# Mutations in a nanobody designed against a helix-turn-helix protein

The target was a helix-turn-helix domain-containing protein from Negativibacillus massiliensis.

Target sequence: MYGRRLRELRISLGYTQKQLADSLGISAESVSMYELGKRRPQKEIQQRINHLFCVTDQYFSQETEKDRVEELMMEIKRRI

Starting nanobody, numbered sequentially rather than by an antibody scheme: DVQLQASGGGSVQAGGSLRLSCVASQNISSIYNLGWYRQVPGSQRERVALIHRDRILYAGSVEGRFTISRDNAKNSIYLQMNNLKPEDSAVYYCRALDGGDYWGQGTQVTVSS

Here is the predicted structure of the unmutated complex.
């Protein structure tokens, strides 16, 4: 969830993984691992991401309209 | 929450110009991420033009033809689109990223050859 949201946000704001890594002071491999969900960034790195992209922790929460629609569609399928 | 109202779309012949406007519900002077994105049916939404802090970015396909700007006094962002091509036909969405991620309702641009 966090990794997917991070990847989508990075791409929409025109960053390569390397450019984001450089802005955060970390390796591009670390950015890749965060986006794939293989590692969760430490809180300090999450705060740097929030500052860079002008978002809050809430942006990365699981309750987006898209997630709610997907949950509703899956519930409808189970009832049929 | 930032509400965005997009307008200025329409139909135009290739080579023509359009100016899109997007009015925000609140002061945008402290919003660092403002942009225009576009989508054709069946495709992912793509970045067209972006103001991100002190950077202005354009998609390669529109560079030199489109200009993004902002008018903080009018709480508005604009997209000046010149030398329009049929491949520019899409629904255009404005976006503000300010704590949360906010999108306008879209405005249709149709460029005929």
């Amino acid at each position: 969830m966090y990794g997917r949201r991070l990847r989508e946000l990075r791409i929409s704001l025109g960053y390569t993984q390397k450019q984001l890594a450089d802005s955060l002071g970390i390796s591009a491999e670390s950015v890749s691992m965060y986006e794939l969900g293989k590692r969760r960034p430490q809180k300090e790195i999450q705060q740097r991401i929030n500052h860079l992209f002008c978002v809050t922790d809430q942006y990365f929460s699981q309750e987006t309209e898209k997630d709610r629609v997907e949950e509703l569609m899956m519930e409808i399928k189970r009832r049929i | 929450d930032v509400q965005l109202q997009a307008s200025g779309g329409g139909s135009v012949q290739a080579g023509g110009s359009l100016r899109l406007s997007c009015v925000a519900s609140q002061n945008i002077s402290s919003i660092y991420n403002l942009g225009w994105y576009r989508q054709v049916p069946g495709s992912q939404r793509e970045r067209v033009a972006l103001i991100h802090r002190d950077r202005i970015l354009y998609a390669g396909s529109v560079e030199g033809r489109f200009t993004i700007s902002r008018d903080n006094a009018k709480n508005s962002i604009y997209l000046q689109m010149n030398n329009l091509k049929p491949e520019d036909s899409a629904v255009y969405y404005c976006r503000a990223l300010d704590g949360g991620d906010y999108w306008g309702q879209g405005t249709q641009v149709t460029v005929s050859s």

All structures and binding outcomes described here were computed, and none was measured.

## R53->N and L97->Y

In the starting binder, R53 of CDR2 hydrogen-bonded to the backbone of target H51 and L52, while L97 of CDR3 lay against target L9, L13, V55 and Y59. Under R53->N and L97->Y, predicted affinity fell sharply, and the starting design remained the current lead. No reliable binding geometry emerged. Tyrosine may have been too large and polar for the leucine's hydrophobic site, but the two mutations could not be separated.

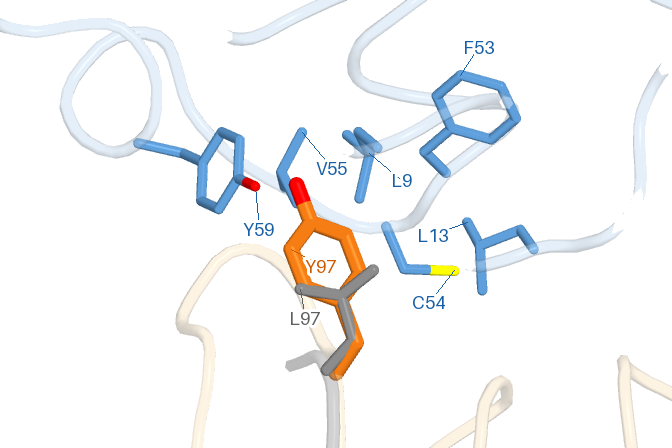
L97->Y, with the old side chain in gray, the new one in orange and target residues, including L9, L13, V55 and Y59, in blue. Throughout, dashed lines are the polar contacts of just the one model drawn; the description keeps to bonds found in a majority of the models.

## Y32->N

Y32->N replaced a CDR1 ring that rested on target C54. Computationally, this variant bound comparably to the current lead, and it was not adopted. N32 only grazed C54, binder H52 gained a hydrogen bond to the target L52 backbone, and binder L97 lost its packing on target V55. The ring therefore appeared dispensable.

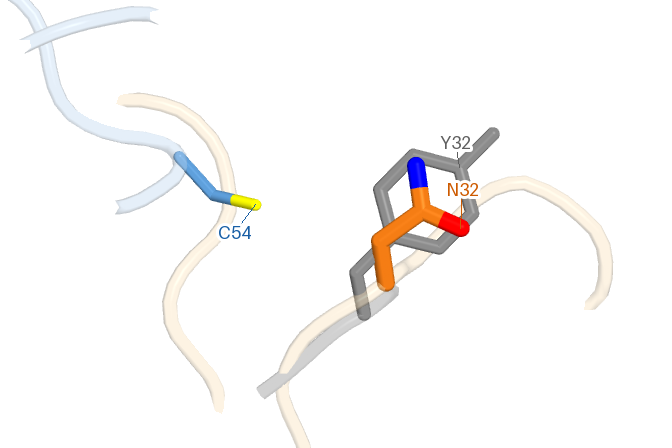
Y32->N beside target C54.

## R55->V and R95->A

R55->V and R95->A removed arginines that hydrogen-bonded to target Y15 from CDR2 and to target S12 from CDR3, respectively. Predicted affinity was severely compromised, and the variant was discarded. The binder could not be placed with confidence. Neither new side chain can donate a hydrogen bond, so either loss might have been responsible.

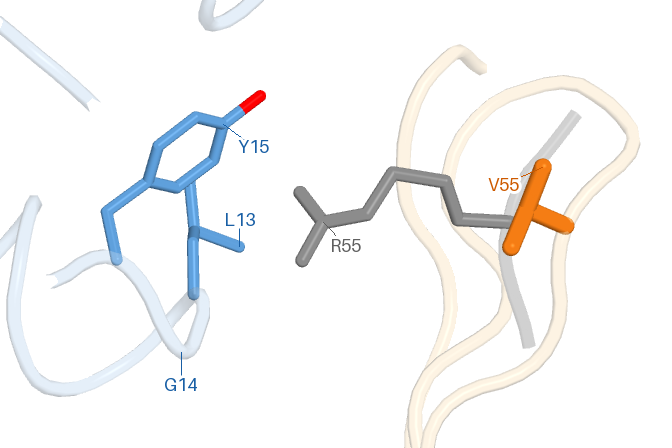
R55->V near target L13, G14 and Y15.

## R53->Q and L97->Y

R53->Q put an amide where arginine had bonded to the target H51 and L52 backbone, and L97->Y again altered the contact with target L9, L13, V55 and Y59. The prediction classed this mutant as strongly affinity-reducing, with no dependable complex. The tyrosine shared with the earlier variant was a plausible cause, although both also lacked R53.

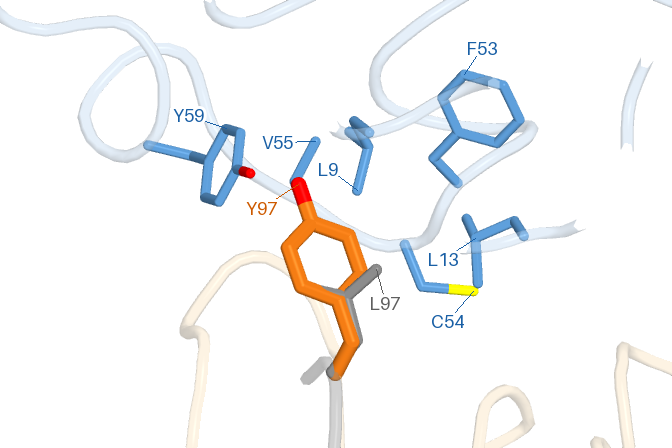
L97->Y among target L9, L13, V55 and Y59.

## L57->I and G100->L

Binder L57 in CDR2 brushed target L13 and G14, whereas G100 in CDR3 made no lasting contact. Next to the current lead, the variant with L57->I and G100->L was predicted to bind better, and both mutations were carried forward.

L100 packed against target Q58 and Y59, I57 remained peripheral, and the binder G99 backbone gained a hydrogen bond to target T56. Binder R55 lost its bond to target Y15, and L97 its packing on target L9. New nonpolar contact from L100 was a likely source of the gain, though this variant did not isolate it.

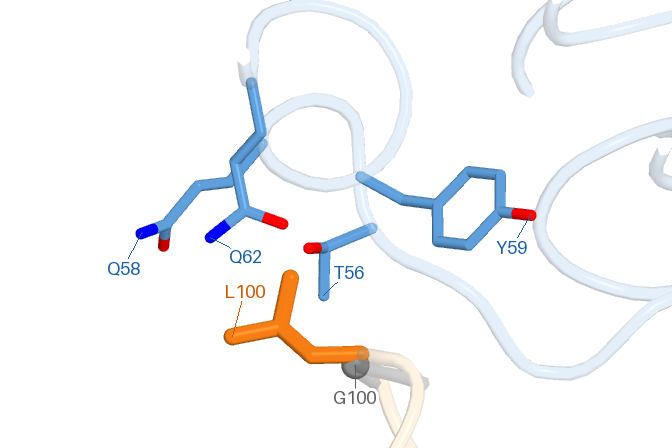
G100->L beside target T56, Q58, Y59 and Q62.

## L100->G and D101->V

In the new lead, L100 covered target Q58 and Y59, and its CDR3 neighbor D101 both packed against and hydrogen-bonded to Y59. Under L100->G and D101->V, computed affinity dropped steeply, so the lead stood. No credible binding mode remained. Because glycine had been tolerated in the starting design, the valine probably added to the damage.

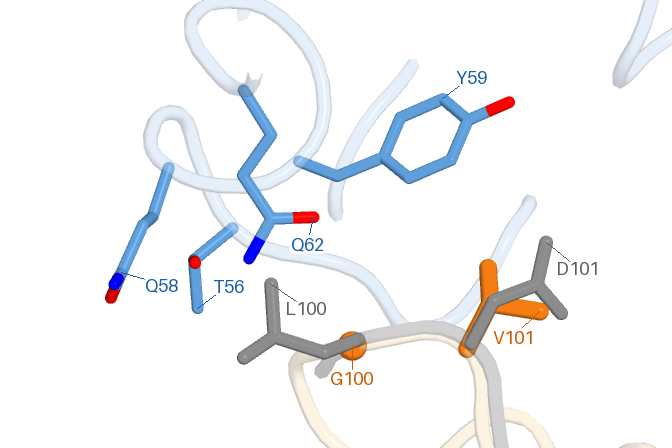
L100->G and D101->V near target Q58 and Y59.

## I57->T and G99->D

Binder I57 lightly touched target L13, while G99 in CDR3 formed main-chain hydrogen bonds with target C54 and T56. Computationally, the binder carrying I57->T and G99->D bound far less favorably than the current lead. Its placement was uncertain. Close backbone pairing may have left no room for an aspartate side chain, although a contribution from T57 could not be excluded.

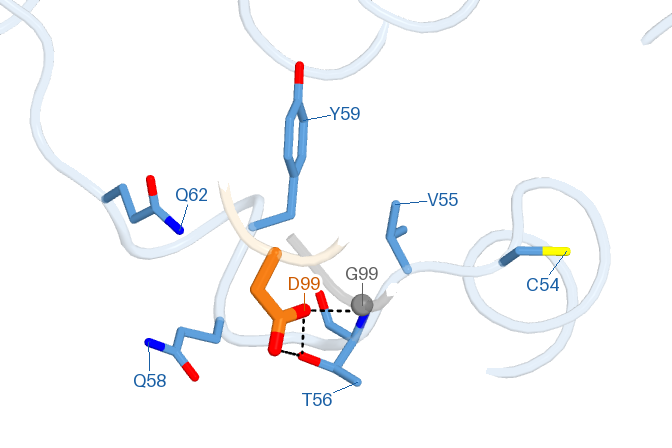
G99->D alongside target C54, V55 and T56.

## L100->F

L100->F exchanged the binder leucine lying on target Q58 and Y59 for an aromatic residue. Modelled affinity was badly compromised, and leucine was retained. There was no trustworthy complex from which to read contacts. Hydrophobicity alone seemed insufficient here, perhaps because a larger, rigid ring could not fit where the branched chain had.

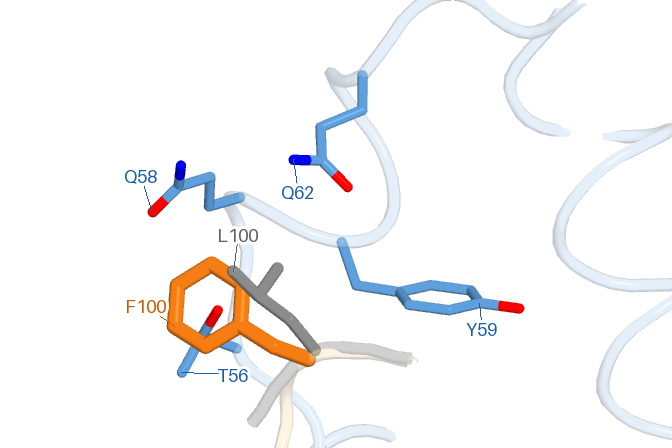
L100->F beside target Q58, Y59 and Q62.

## N33->V

N33->V removed a CDR1 amide that hydrogen-bonded to the backbone of target F53. The mutation was predicted to be affinity-enhancing, and the variant became the current lead.

V33 packed against target C54. Binder H52 traded its hydrogen bond with target Y15 for one with the target L52 backbone, which binder R53 released, and L97 shifted from target Y59 to L9. A small nonpolar group may have suited this site because burying it avoids the cost of stripping water from an amide.

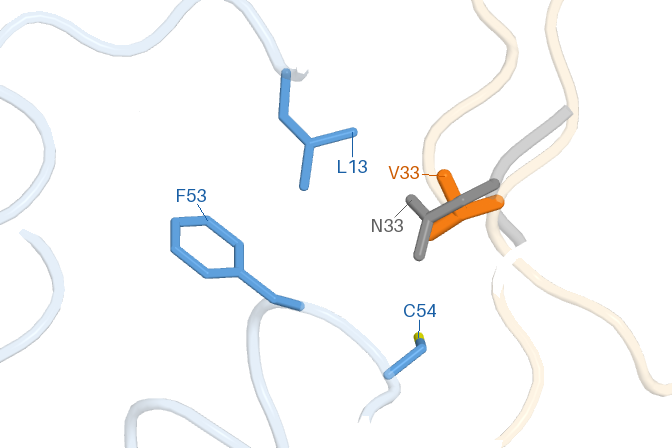
N33->V near target L13, F53 and C54.

## D101->S

D101->S removed the charge from a CDR3 residue resting against target Y59. Next to the current lead, this variant was expected to bind about equally well, and it was not kept. Serine preserved the Y59 contact. Binder R47 reached target L13 and binder H52 engaged target Y15 and L52, while L97 left target L9. The carboxylate was apparently unnecessary.

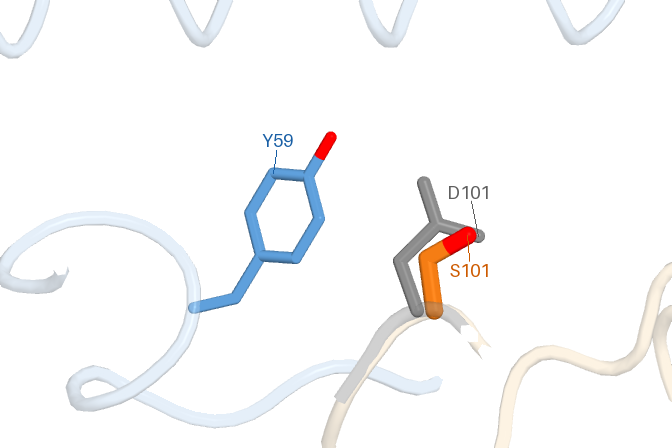
D101->S beside target Y59.

## D98->N and L100->G

In CDR3, D98 made only glancing contact with target C54, and L100 lay on target Q58 and Y59. Under D98->N and L100->G, predicted affinity went down, leaving the lead unchanged. Both new residues merely skimmed C54, although binder H52 gained contacts with target Y15 and L52. Loss of the leucine's packing was the simplest explanation, with the role of N98 unresolved.

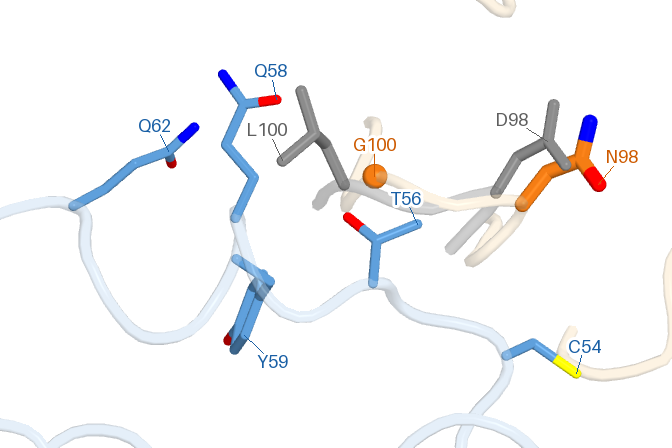
D98->N and L100->G near target C54, Q58 and Y59.

## R53->G and D98->T

Binder R53 still hydrogen-bonded to the target H51 backbone, and D98 sat at the edge of target C54. Computationally, the binder carrying R53->G and D98->T bound comparably to the current lead, which was retained. G53 had no persistent contact, and T98 remained marginal. This tolerance suggested that L97->Y had been the main liability in the earlier pairs, although their background differed.

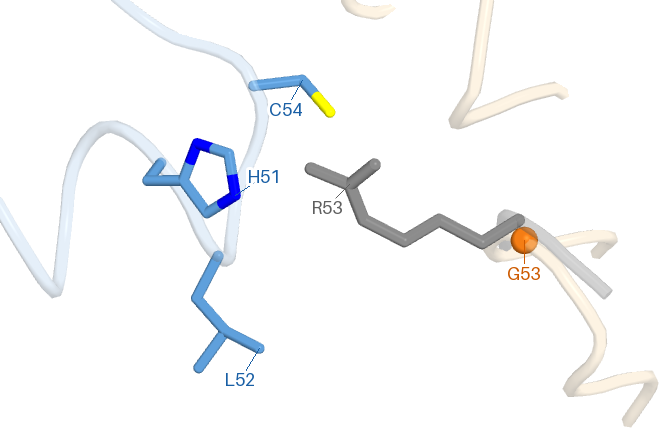
R53->G near target H51, L52 and C54.

## R55->I and G99->N

R55->I changed a binder residue by then scarcely touching target Y15, and G99->N changed the glycine paired with the target backbone at C54 and T56. Predicted affinity was heavily compromised, and neither mutation was kept. No well-defined complex was obtained. The resemblance to the G99->D variant pointed toward the glycine, but each had carried a second mutation.

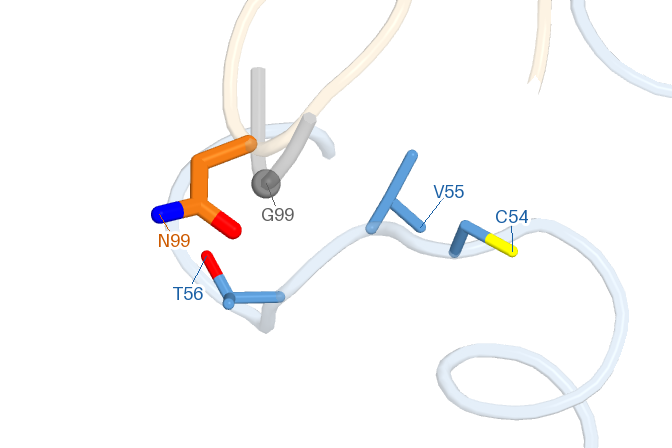
G99->N alongside target C54, V55 and T56.

## L50->V and D101->S

L50->V shortened a CDR2 side chain that packed against target L13, and D101->S again altered the binder's contact with target Y59. This mutant was computed to be affinity-enhancing, and both mutations entered the current lead.

V50 only grazed target S12 and L13, while S101 stayed on Y59. Binder V33 now reached L13, and framework R47 settled on target L13 and G14, giving up a hydrogen bond to the target I11 backbone. Binder L97 lost its packing on target L9. Since D101->S alone had been neutral, the gain probably required V50, whose smaller size may have let neighboring residues close around L13.

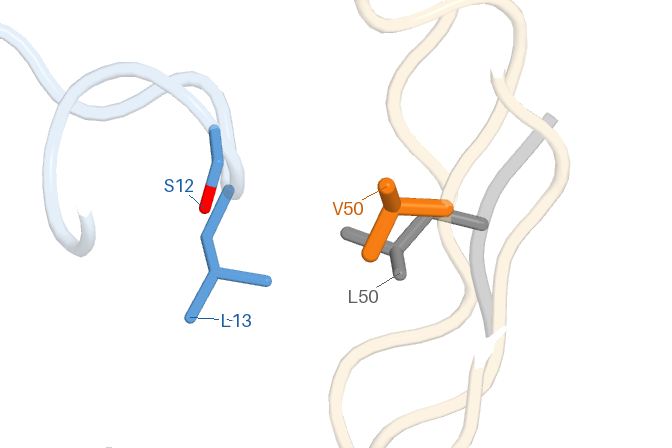
L50->V beside target S12 and L13.

## G99->V

G99->V added a branched side chain where the binder's main chain bonded to target C54 and T56. Next to the current lead, the variant was predicted to bind far worse, and glycine stayed. No reliable arrangement was found. This single mutation supported the inference from the aspartate and asparagine variants that the pairing needed glycine's small size or backbone freedom.

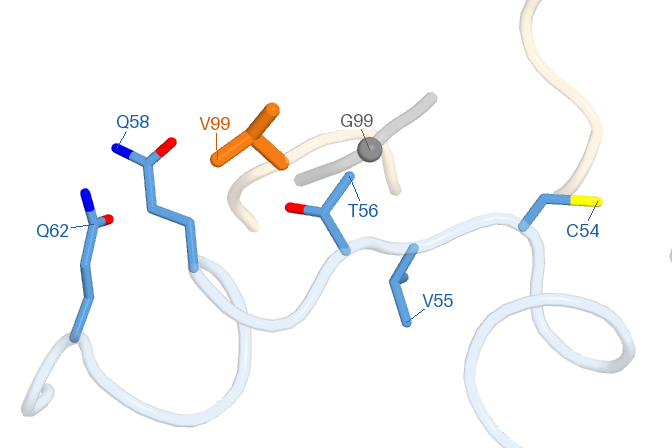
G99->V alongside target C54, V55 and T56.

## R95->L

Binder R95 hydrogen-bonded to target S12. Under R95->L, modelled affinity declined greatly, and the mutation was rejected. Leucine made no sustained contact with the target, and binder L97 and S101 lost their packing on target V55 and Y59, respectively. The arginine may thus have positioned CDR3 as well as supplying its own bond.

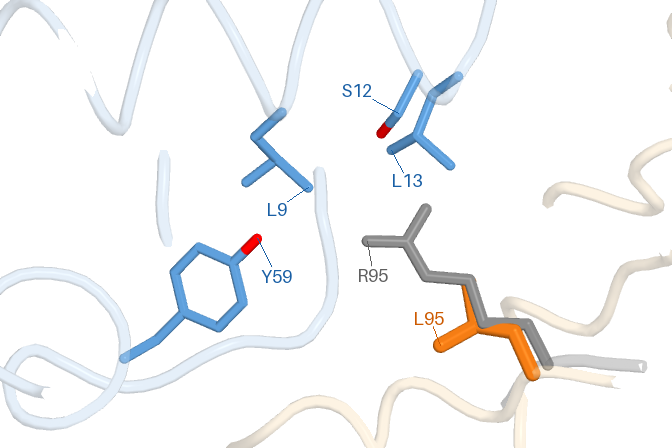
R95->L near target L9, S12, L13 and Y59.

## V33->I and L100->K

Binder V33 contacted target L13 and C54, and L100 contacted target Q58 and Y59. Computationally, the binder carrying V33->I and L100->K bound much less favorably than the current lead. I33 kept the valine's contacts and added target F53, but K100 only brushed C54 and Y59. Binder G99 lost a hydrogen bond to target T56, and S101 its packing on Y59. These losses implicated the charged lysine, though crowding by isoleucine remained possible.

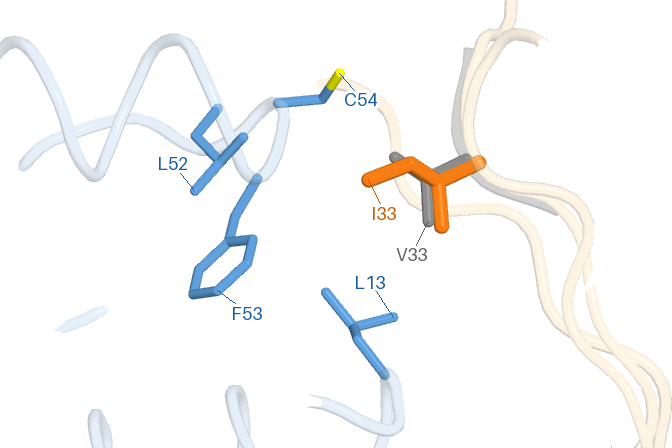
V33->I among target L13, L52, F53 and C54.

## R95->E and L97->W

R95->E reversed the charge of the binder residue bonded to target S12, and L97->W enlarged the one lying on target L13 and V55. Predicted affinity was severely compromised, and the lead was unchanged. The complex could not be modelled confidently. Either mutation might have sufficed, since every other variant lacking R95 or carrying a ring at position 97 had also fared poorly.

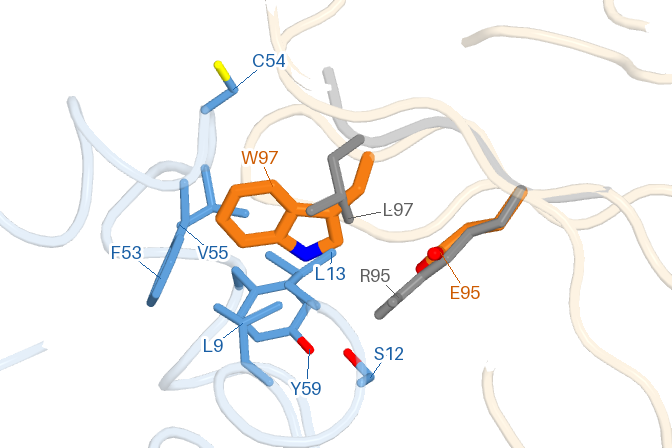
R95->E and L97->W near target S12, L13, V55 and Y59.

## The final design and the preferences of the target

The best design combined N33->V, L50->V, L57->I, G100->L and D101->S. It was predicted to bind far better than the starting nanobody, with a confidently modelled interface.

Final sequence: DVQLQASGGGSVQAGGSLRLSCVASQNISSIYVLGWYRQVPGSQRERVAVIHRDRIIYAGSVEGRFTISRDNAKNSIYLQMNNLKPEDSAVYYCRALDGLSYWGQGTQVTVSS

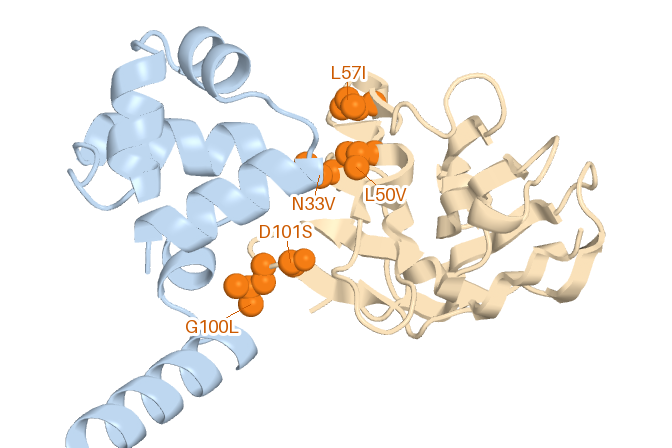
The whole final complex, with the target in pale blue, the binder in pale orange and side chains that differ from the start as orange spheres.

The predictions favored an interface anchored by CDR3: glycine at 99 to pair with the target backbone at C54 and T56, arginine at 95 to reach target S12, leucine at 97 against target L13 and V55, and leucine at 100 against target Q58 and Y59. Around target L13 and C54, they favored compact nonpolar side chains, namely valine at binder position 33 and, alongside S101, at position 50.

Framework Y37 and R47 contacted the target from S12 to G14, and binder H52 engaged target Y15, L52 and F53, but none was mutated. Binder R55 also bonded to Y15 in the final model and was never changed alone. Binder positions 32, 53, 98 and 101 appeared more permissive.

The predictions argued against adding a side chain at binder position 99, replacing R95, or placing phenylalanine at 100. On the less direct evidence of paired mutations, they also disfavored aromatic residues at 97 and glycine or lysine at 100.